# Designing a helical minibinder against the CHAP domain-containing protein from Bdellovibrionales

The most distinctive residue of this site is an exposed methionine. It sits in a target loop, followed by a tryptophan and a proline, and offers a binder a greasy, flexible surface with backbone groups close by. The rest of the site is more mixed: strands carrying valine, tyrosine and histidine, a glutamine-bearing loop, and an arginine on a nearby helix.

The target is the CHAP domain-containing protein, and the binder is a 70-residue helical minibinder. Both the structures and the outcomes below were computed, not measured: nobody has checked any of these effects at the bench, so read each one as a model's prediction.

Target sequence: MEKFNTLLGVNAQASAYSNGSAQYVSTETHFINDIATGLKWQCVEYVRRWLCQTKNISFASVNYAYEIWEQVDHCYHLKTKTPQPFYNYNNASSTAPLVGDLLVYAKSFLQTGHVAVLVEVNLKKKWVRLAEQNYQNQMWPANYSRQVNVSVTKKNNQPIYSIEDEHLLGWKSLT

Starting binder sequence: NIEEEFDELAEEVVDFVQKNLSLLSPEQVEAFAEVYRKFKFSEDPEEQERLLEELKEIYQEMKETVEEKQ

Here is the predicted structure of the unmutated complex.
Amino acid sequence: MEKFNTLLGVNAQASAYSNGSAQYVSTETHFINDIATGLKWQCVEYVRRWLCQTKNISFASVNYAYEIWEQVDHCYHLKTKTPQPFYNYNNASSTAPLVGDLLVYAKSFLQTGHVAVLVEVNLKKKWVRLAEQNYQNQMWPANYSRQVNVSVTKKNNQPIYSIEDEHLLGWKSLT
Amino acid sequence: NIEEEFDELAEEVVDFVQKNLSLLSPEQVEAFAEVYRKFKFSEDPEEQERLLEELKEIYQEMKETVEEKQ
Repeated sequence: MEKFNTLLGVNAQASAYSNGSAQYVSTETHFINDIATGLKWQCVEYVRRWLCQTKNISFASVNYAYEIWEQVDHCYHLKTKTPQPFYNYNNASSTAPLVGDLLVYAKSFLQTGHVAVLVEVNLKKKWVRLAEQNYQNQMWPANYSRQVNVSVTKKNNQPIYSIEDEHLLGWKSLT
Repeated sequence: NIEEEFDELAEEVVDFVQKNLSLLSPEQVEAFAEVYRKFKFSEDPEEQERLLEELKEIYQEMKETVEEKQ
């Protein structure tokens, strides 16, 4: 594991930093342009900052990452505060995951859940790539944290997409 | 040693990036991350020396970018 505040990688200008250990909770809130993104360097802070920097949106505070699944049903634009829906698709869904979706993990993930953002999707080769903070706190191999396999099955002539990652509830999407 | 020199400079760049992110281009932040990653995975002293020099150049360009926009 890298020390707290060590650079792990960057995706879409959003740099990921080490939290030092999975259980560490700092008291320091990170800001971009006076907008609070969360505690350094929690998983929720990263995905909020990624959305802020990439899409000019944010979402309401949560206490734990797993709460994003049931408690966050919309995003809002940073300037206009205009809300837009944030839709849940359970893992094993006929709706394909998309770049910019949030992968939300259940409470069984370290009793806190976890959240990551999808930064690359290749359904022909059956993998996705994630950007995230506070996952193992190791240097990224590239401009993504890890690559995860996707299985694609067929049910009633419809593709069903499953991201092969433990504890994953599904993906949260703007569309 | 070169690893210590790189790490000290990289910490300075991280602090600079965190404080000035809105003024830096995405390409500059990505260039820093790429050099940092290559150095951390490198076992070749000649490559490490080149990457340290590249980091210095990237940092200098970042400082100039921020100065021009202030």

The methionine is target M139. In the starting model, binder residues Y36, R37 and K40 on helix 2 packed against it, and R37 also hydrogen-bonded to the backbone of P141. Further along helix 2, F32 covered target L7, while V29 and A33 sat on V10. Helix 1 brought V14 and Q18 to target Y17, and L21 to target Q13. Each design below changed the running best, which at first was this starting binder.

## 1. F32->L with F41->Y

Per the model, F32->L and F41->Y together probably lowered affinity for the target, so the running best stayed as it was. Before the change, binder F32 packed on target L7, and F41, further along helix 2, only grazed M139, W140 and P141. Neither new side chain could be placed reliably. Leucine is smaller than phenylalanine and has no ring, so weaker cover over L7 may have contributed, but the pair doesn't show which mutation mattered.

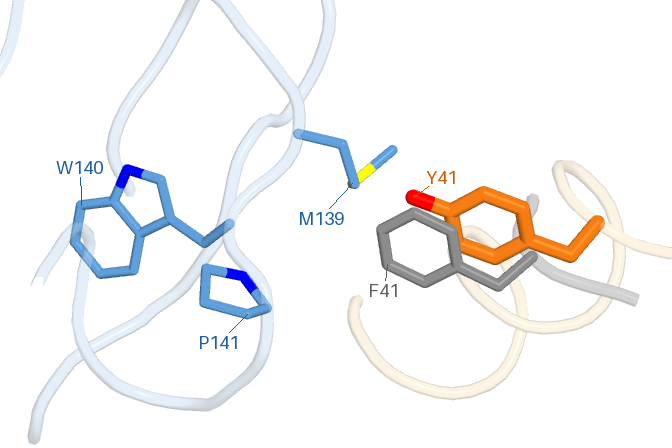
Close-up of F41->Y, with the old side chain in gray, the new one in orange and target residues M139, W140 and P141 in blue. Dashes in these pictures mark polar contacts in a single prediction; a bond that most other predictions lack is treated as absent in the text.

## 2. Q18->I

The binder with Q18->I was predicted to underperform the running best by a wide margin, and the mutation was dropped. Q18 sits on helix 1, where it hydrogen-bonded to target N5 and packed on Y17 and W41. Isoleucine's side chain cannot hydrogen-bond, so losing the N5 link may be part of the problem. The model gave no trustworthy position for I18, which leaves that reason tentative.

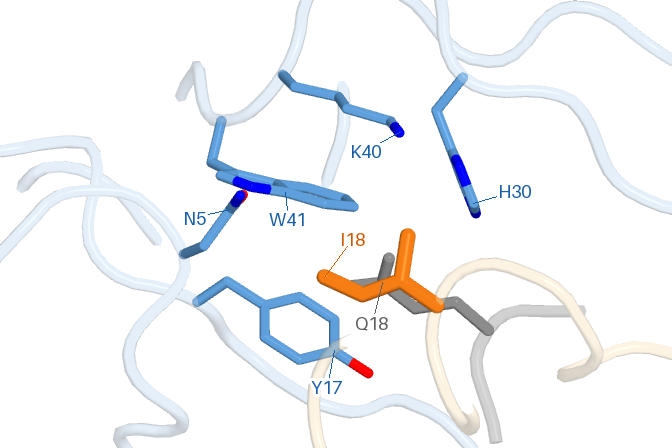
Close-up of Q18->I near target residues N5, Y17, H30, K40 and W41.

## 3. Q18->I with F41->N

Versus the running best, Q18->I plus F41->N was predicted to bind far worse, and neither mutation was kept. The first again removed the glutamine that reached N5, Y17 and W41. The second swapped a large aromatic ring, lightly touching M139, W140 and P141, for a small polar side chain. Neither replacement settled into a dependable position. Q18->I alone had already been predicted to do large damage, so this pair says little about N41 itself.

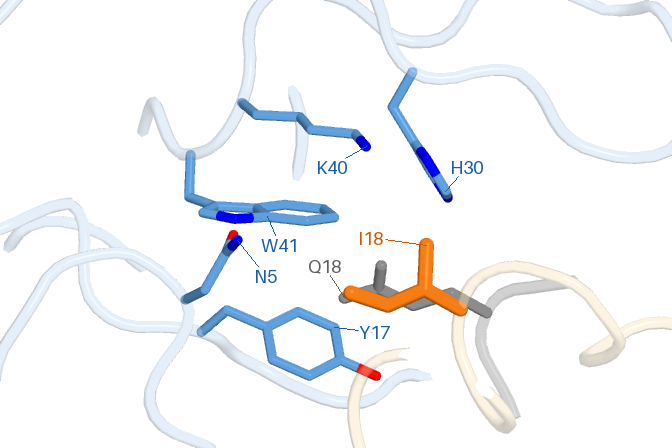
Close-up of Q18->I from the paired design, with target residues N5, Y17, H30, K40 and W41.

## 4. V14->H with R50->K

Put simply, V14->H and R50->K were predicted to make this binder stick to the target much less tightly, and the running best was unchanged. V14 is on helix 1 and packed on target Y17. R50 is on helix 3, with no steady contact to the target, and lysine keeps its positive charge. That makes H14 the likelier culprit, perhaps because histidine is more polar than valine, but the two were never separated. The new side chains had no reliable placement.

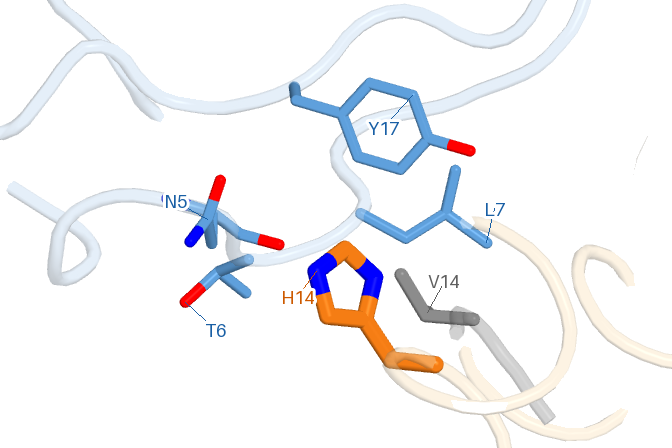
Close-up of V14->H with target residues N5, T6, L7 and Y17.

## 5. E30->L with F32->R

Per the model, E30->L and F32->R together probably lowered affinity for the target severely, so both were discarded. Both positions are on helix 2. E30 had only brushed V10, A12 and Q13, whereas F32 packed squarely on L7. An arginine there puts a charge where a hydrophobic ring had met a leucine, a plausible reason for the loss. The model was not sure where either new side chain went, and L30's share can't be separated out.

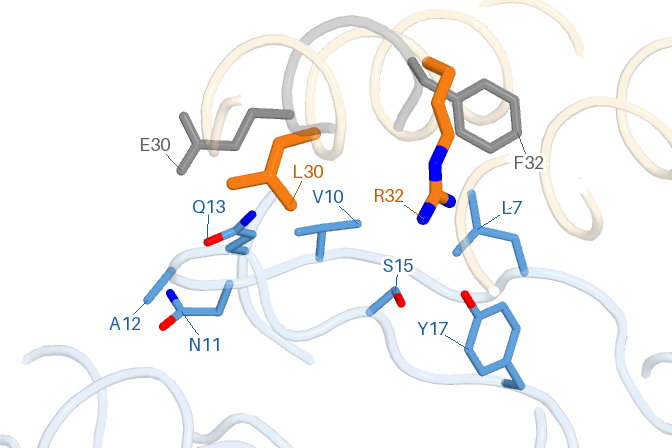
Close-up of E30->L and F32->R, the variant laid onto the earlier design's pose, with target residues L7, V10, N11, A12, Q13, S15 and Y17.

## 6. Q18->W with L21->Y

The binder with Q18->W and L21->Y was predicted to underperform the running best badly, and it was not carried forward. Both residues are on helix 1: Q18 held N5, Y17 and W41, while L21 packed on Q13. Both replacements are bulky aromatics, and they may simply have been too large for the space available. With no dependable pose for W18 or Y21, that is only an inference, and it can't be pinned on one of them.

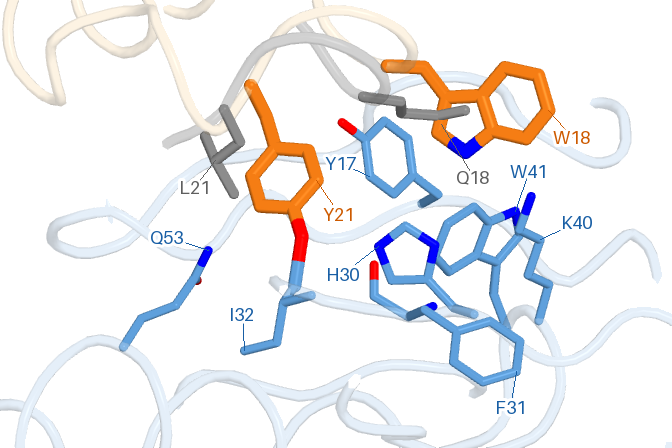
Close-up of Q18->W and L21->Y with target residues Y17, H30, F31, I32, K40, W41 and Q53.

## 7. P26->S with K40->V

Versus the running best, P26->S plus K40->V was predicted to bind worse, and the running best stood. P26, at the start of helix 2, packed on target Q13. K40, near the other end of that helix, laid its long chain against M139. Valine is much shorter than lysine, so reduced cover of M139 is one possible reason. The model placed neither new side chain with confidence, and the two effects remain tangled.

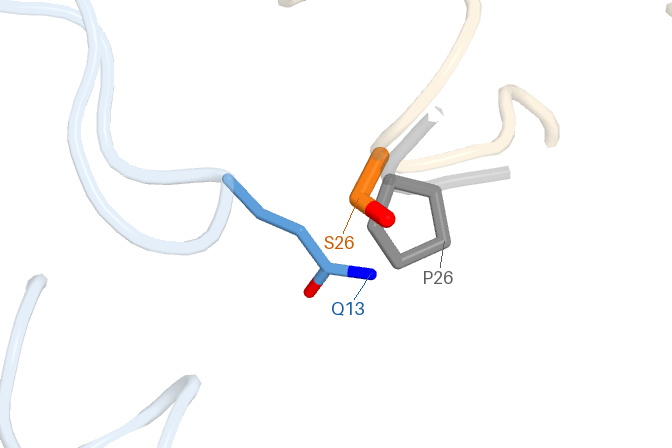
Close-up of P26->S beside target residue Q13.

## 8. S22->G with E30->Q

Put simply, S22->G and E30->Q were predicted to make this binder stick to the target more tightly, and both entered the running best. On helix 1, position 22 only skimmed target N33 before and after. On helix 2, E30 had made glancing contact with V10, A12 and Q13, while Q30 packed on A12 and hydrogen-bonded to its backbone. That new bond may have helped.

There were costs too. L21 moved from Q13 to Q53, V29 lost its packing on Q13, and the backbone hydrogen bond from L24 to Q13 disappeared. The pair was never split, so neither mutation can claim the gain.

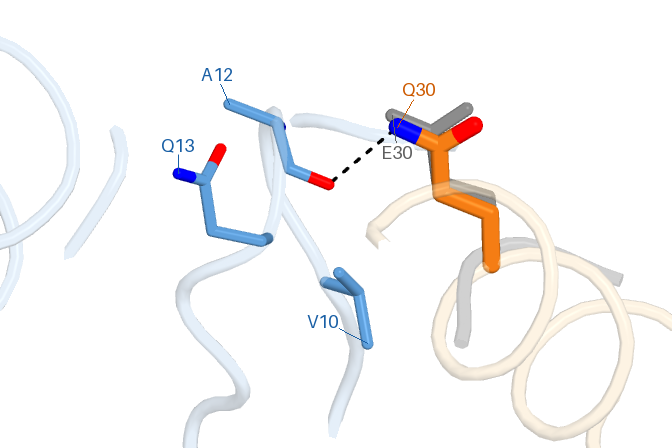
Close-up of E30->Q with target residues V10, A12 and Q13.

## 9. A33->R

Per the model, A33->R probably lowered affinity for the target by a large amount, so alanine stayed. A33 sits in the middle of helix 2 and packed its small side chain on V10. Arginine is long and charged, a poor match for a spot that had held a methyl group against a valine. Its position was not modelled with confidence, so size and charge can't be told apart here.

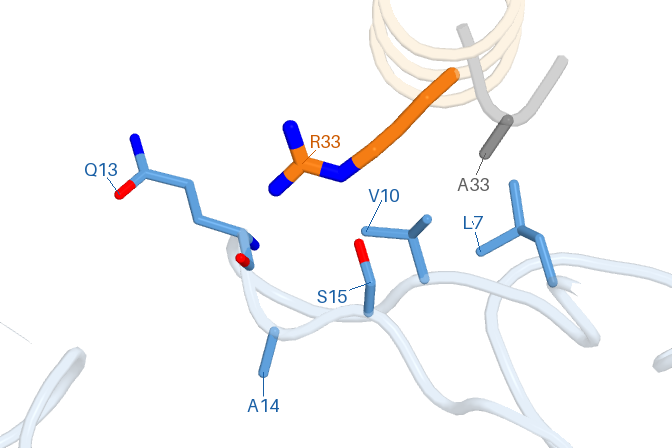
Close-up of A33->R with target residues L7, V10, Q13, A14 and S15.

## 10. L21->E

The binder with L21->E was predicted to outbind the running best by a wide margin, and E21 was carried forward. In the previous model, L21 on helix 1 packed on target Q53. E21 instead formed a salt bridge with R49, hydrogen-bonded to H30 and packed on I32. Opposite charges attract, so the pairing with R49 is the likeliest source of the gain. This was a single mutation, so the credit belongs to it.

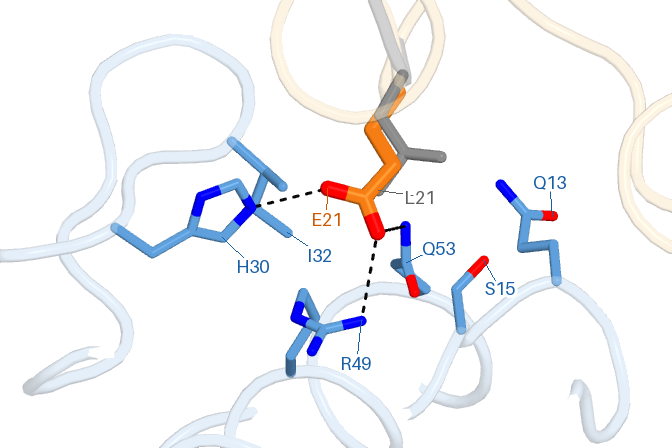
Close-up of L21->E with target residues Q13, S15, H30, I32, R49 and Q53.

## 11. A33->E with Y36->F

Versus the running best, A33->E plus Y36->F was predicted to bind far worse, and both were rejected. On paper the contacts looked fuller: E33 packed on L7, G9 and V10, and F36 added T6 to the L7 and M139 that Y36 had covered. E21 also gained packing on Q53, though Q30 lost its packing on A12. More contact evidently wasn't enough. A charged glutamate against L7 and V10 may have been unfavorable, but F36's part is unknown.

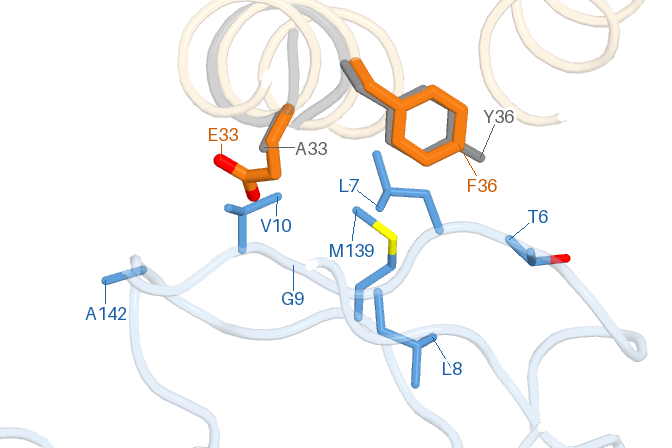
Close-up of Y36->F and A33->E with target residues T6, L7, L8, G9, V10, M139 and A142.

## 12. A33->S

Put simply, A33->S was predicted to make this binder stick to the target just as before, so it was not adopted. S33 kept the packing on V10 and added a side-chain hydrogen bond to V10's backbone. Serine is only slightly larger than alanine and carries no charge, which probably explains why it was tolerated. The extra hydrogen bond brought no visible predicted benefit.

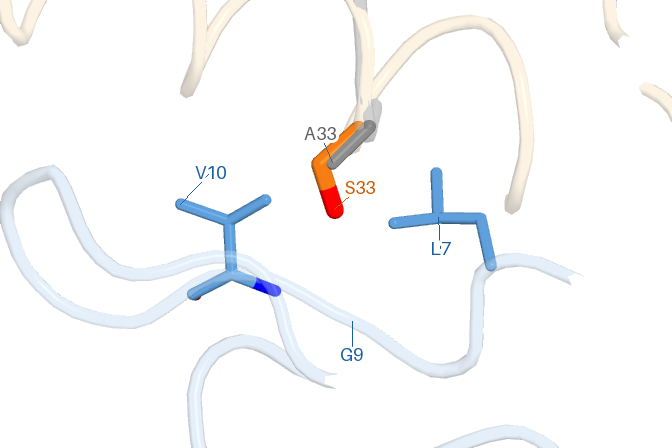
Close-up of A33->S with target residues L7, G9 and V10.

## 13. V29->L with A33->S

Per the model, V29->L and A33->S together probably boosted affinity for the target, and both joined the running best. L29, on helix 2, packed on V10 as valine had and also reached Q13, which fits its longer side chain. S33 still packed on V10. A33->S alone had been neutral in this same background, so the gain points to L29, either by itself or in combination with S33.

The neighbors shifted as well. E21 gained a backbone hydrogen bond to Q13 and packing on Q13 and A14, but lost its bond to H30. P26 lost its packing on Q13, and Q30 its hydrogen bond to A12's backbone.

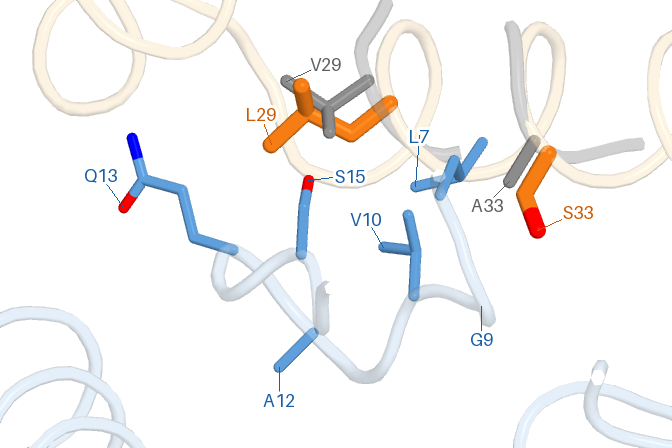
Close-up of V29->L and A33->S with target residues L7, G9, V10, A12, Q13 and S15.

## 14. Q18->I with F41->N

The binder with Q18->I and F41->N was predicted to match the running best, and the pair was not adopted. I18 gave up the hydrogen bond to N5 but kept its packing on Y17 and W41. N41 merely brushed M139, where F41 had packed on it, and E21 gained packing on R49. The same pair had been predicted to do great harm in the starting binder, so its effect depends on the surrounding sequence. The contacts don't show why.

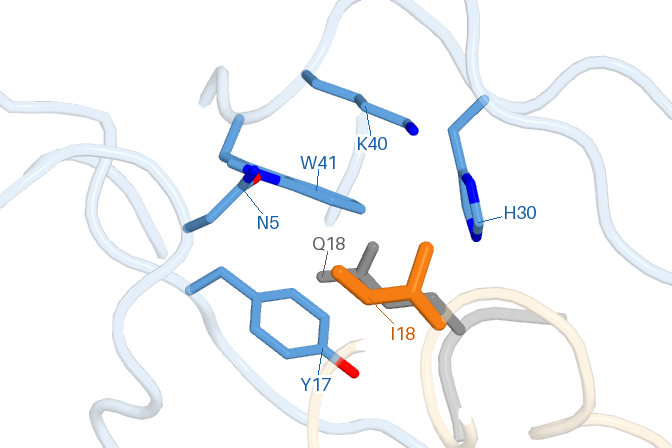
Close-up of Q18->I in the later background, with target residues N5, Y17, H30, K40 and W41.

## 15. Y36->M

Versus the running best, Y36->M was predicted to bind equally well, so Y36 stayed. M36 kept the packing on L7 but lost M139. Nearby, R37 lost its hydrogen bonds to the backbones of W140 and A142 and its packing on A142, while K40 gained a salt bridge with target E2. That new charge pair may have offset the losses.

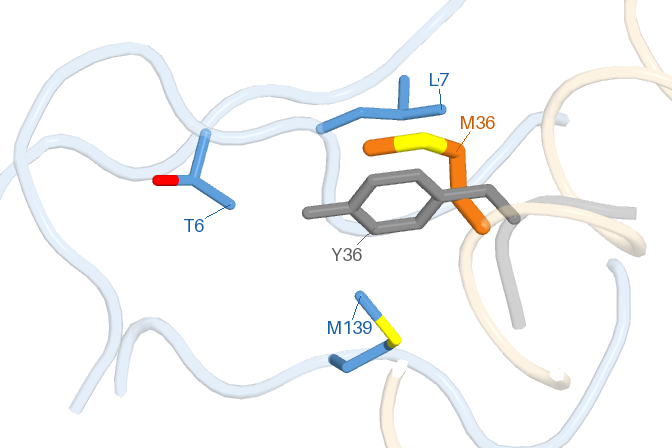
Close-up of Y36->M with target residues T6, L7 and M139.

## 16. E11->D

Put simply, E11->D was predicted to make this binder stick to the target just as before, and it was left out. Position 11 is on helix 1 and had no steady target contact with either side chain. Both residues are acidic, so little change is unsurprising. R37's hydrogen bond to the backbone of W140 did vanish, without a visible predicted penalty.

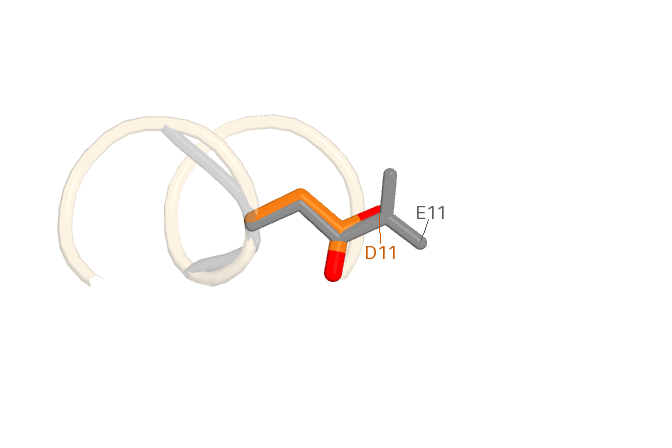
Close-up of E11->D, where no target residue is close enough to be drawn.

## 17. P26->A

Per the model, P26->A probably did not alter affinity for the target, so proline was retained. A26 packed on A12 just as P26 had. E21 lost its hydrogen bond to Q53, and G22 lost its backbone hydrogen bond to Q13. The contacts alone would suggest a small cost, but none was predicted.

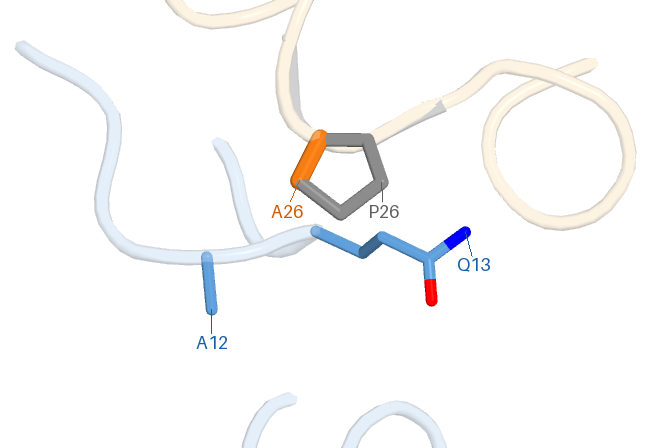
Close-up of P26->A with target residues A12 and Q13.

## The overall best

The best design was the one with V29->L and A33->S added to S22->G, E30->Q and L21->E. It was predicted to bind far better than the starting binder, and its interface was modelled with confidence.

Final binder sequence: NIEEEFDELAEEVVDFVQKNEGLLSPEQLQAFSEVYRKFKFSEDPEEQERLLEELKEIYQEMKETVEEKQ

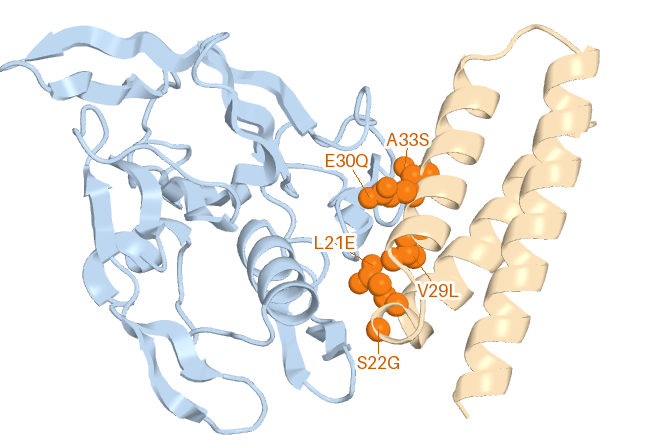
The whole final complex, with the target in pale blue, the binder in pale orange and the side chains that differ from the start as orange spheres.

## What this target wants from a binder

The predictions most clearly favor an acidic side chain at binder position 21, where glutamate can pair with target R49. Leucine there was much weaker, and tyrosine fared badly alongside Q18->W.

Helix 2 needs a snug fit over V10. Position 33 favors something small and uncharged: alanine and serine were equivalent, arginine failed alone, and glutamate failed alongside Y36->F. Leucine at 29 looks favorable, though it was only tried with S33. At 32, an aromatic ring over L7 is the safer choice, since leucine and arginine both appeared in losing pairs.

Around M139, the predictions support keeping Y36, R37 and K40, with some latitude: methionine was tolerated at 36, while K40->V was only seen in a losing pair. On helix 1, V14 suits Y17, and histidine there is a doubtful choice. Q18 is the cautious option near N5, Y17 and W41, because isoleucine was harmful in the starting binder yet neutral, paired with N41, in the later one.

Above all, the predictions favor matching charge to R49 and keeping long charged groups away from V10. Counting contacts alone would have been a poor guide.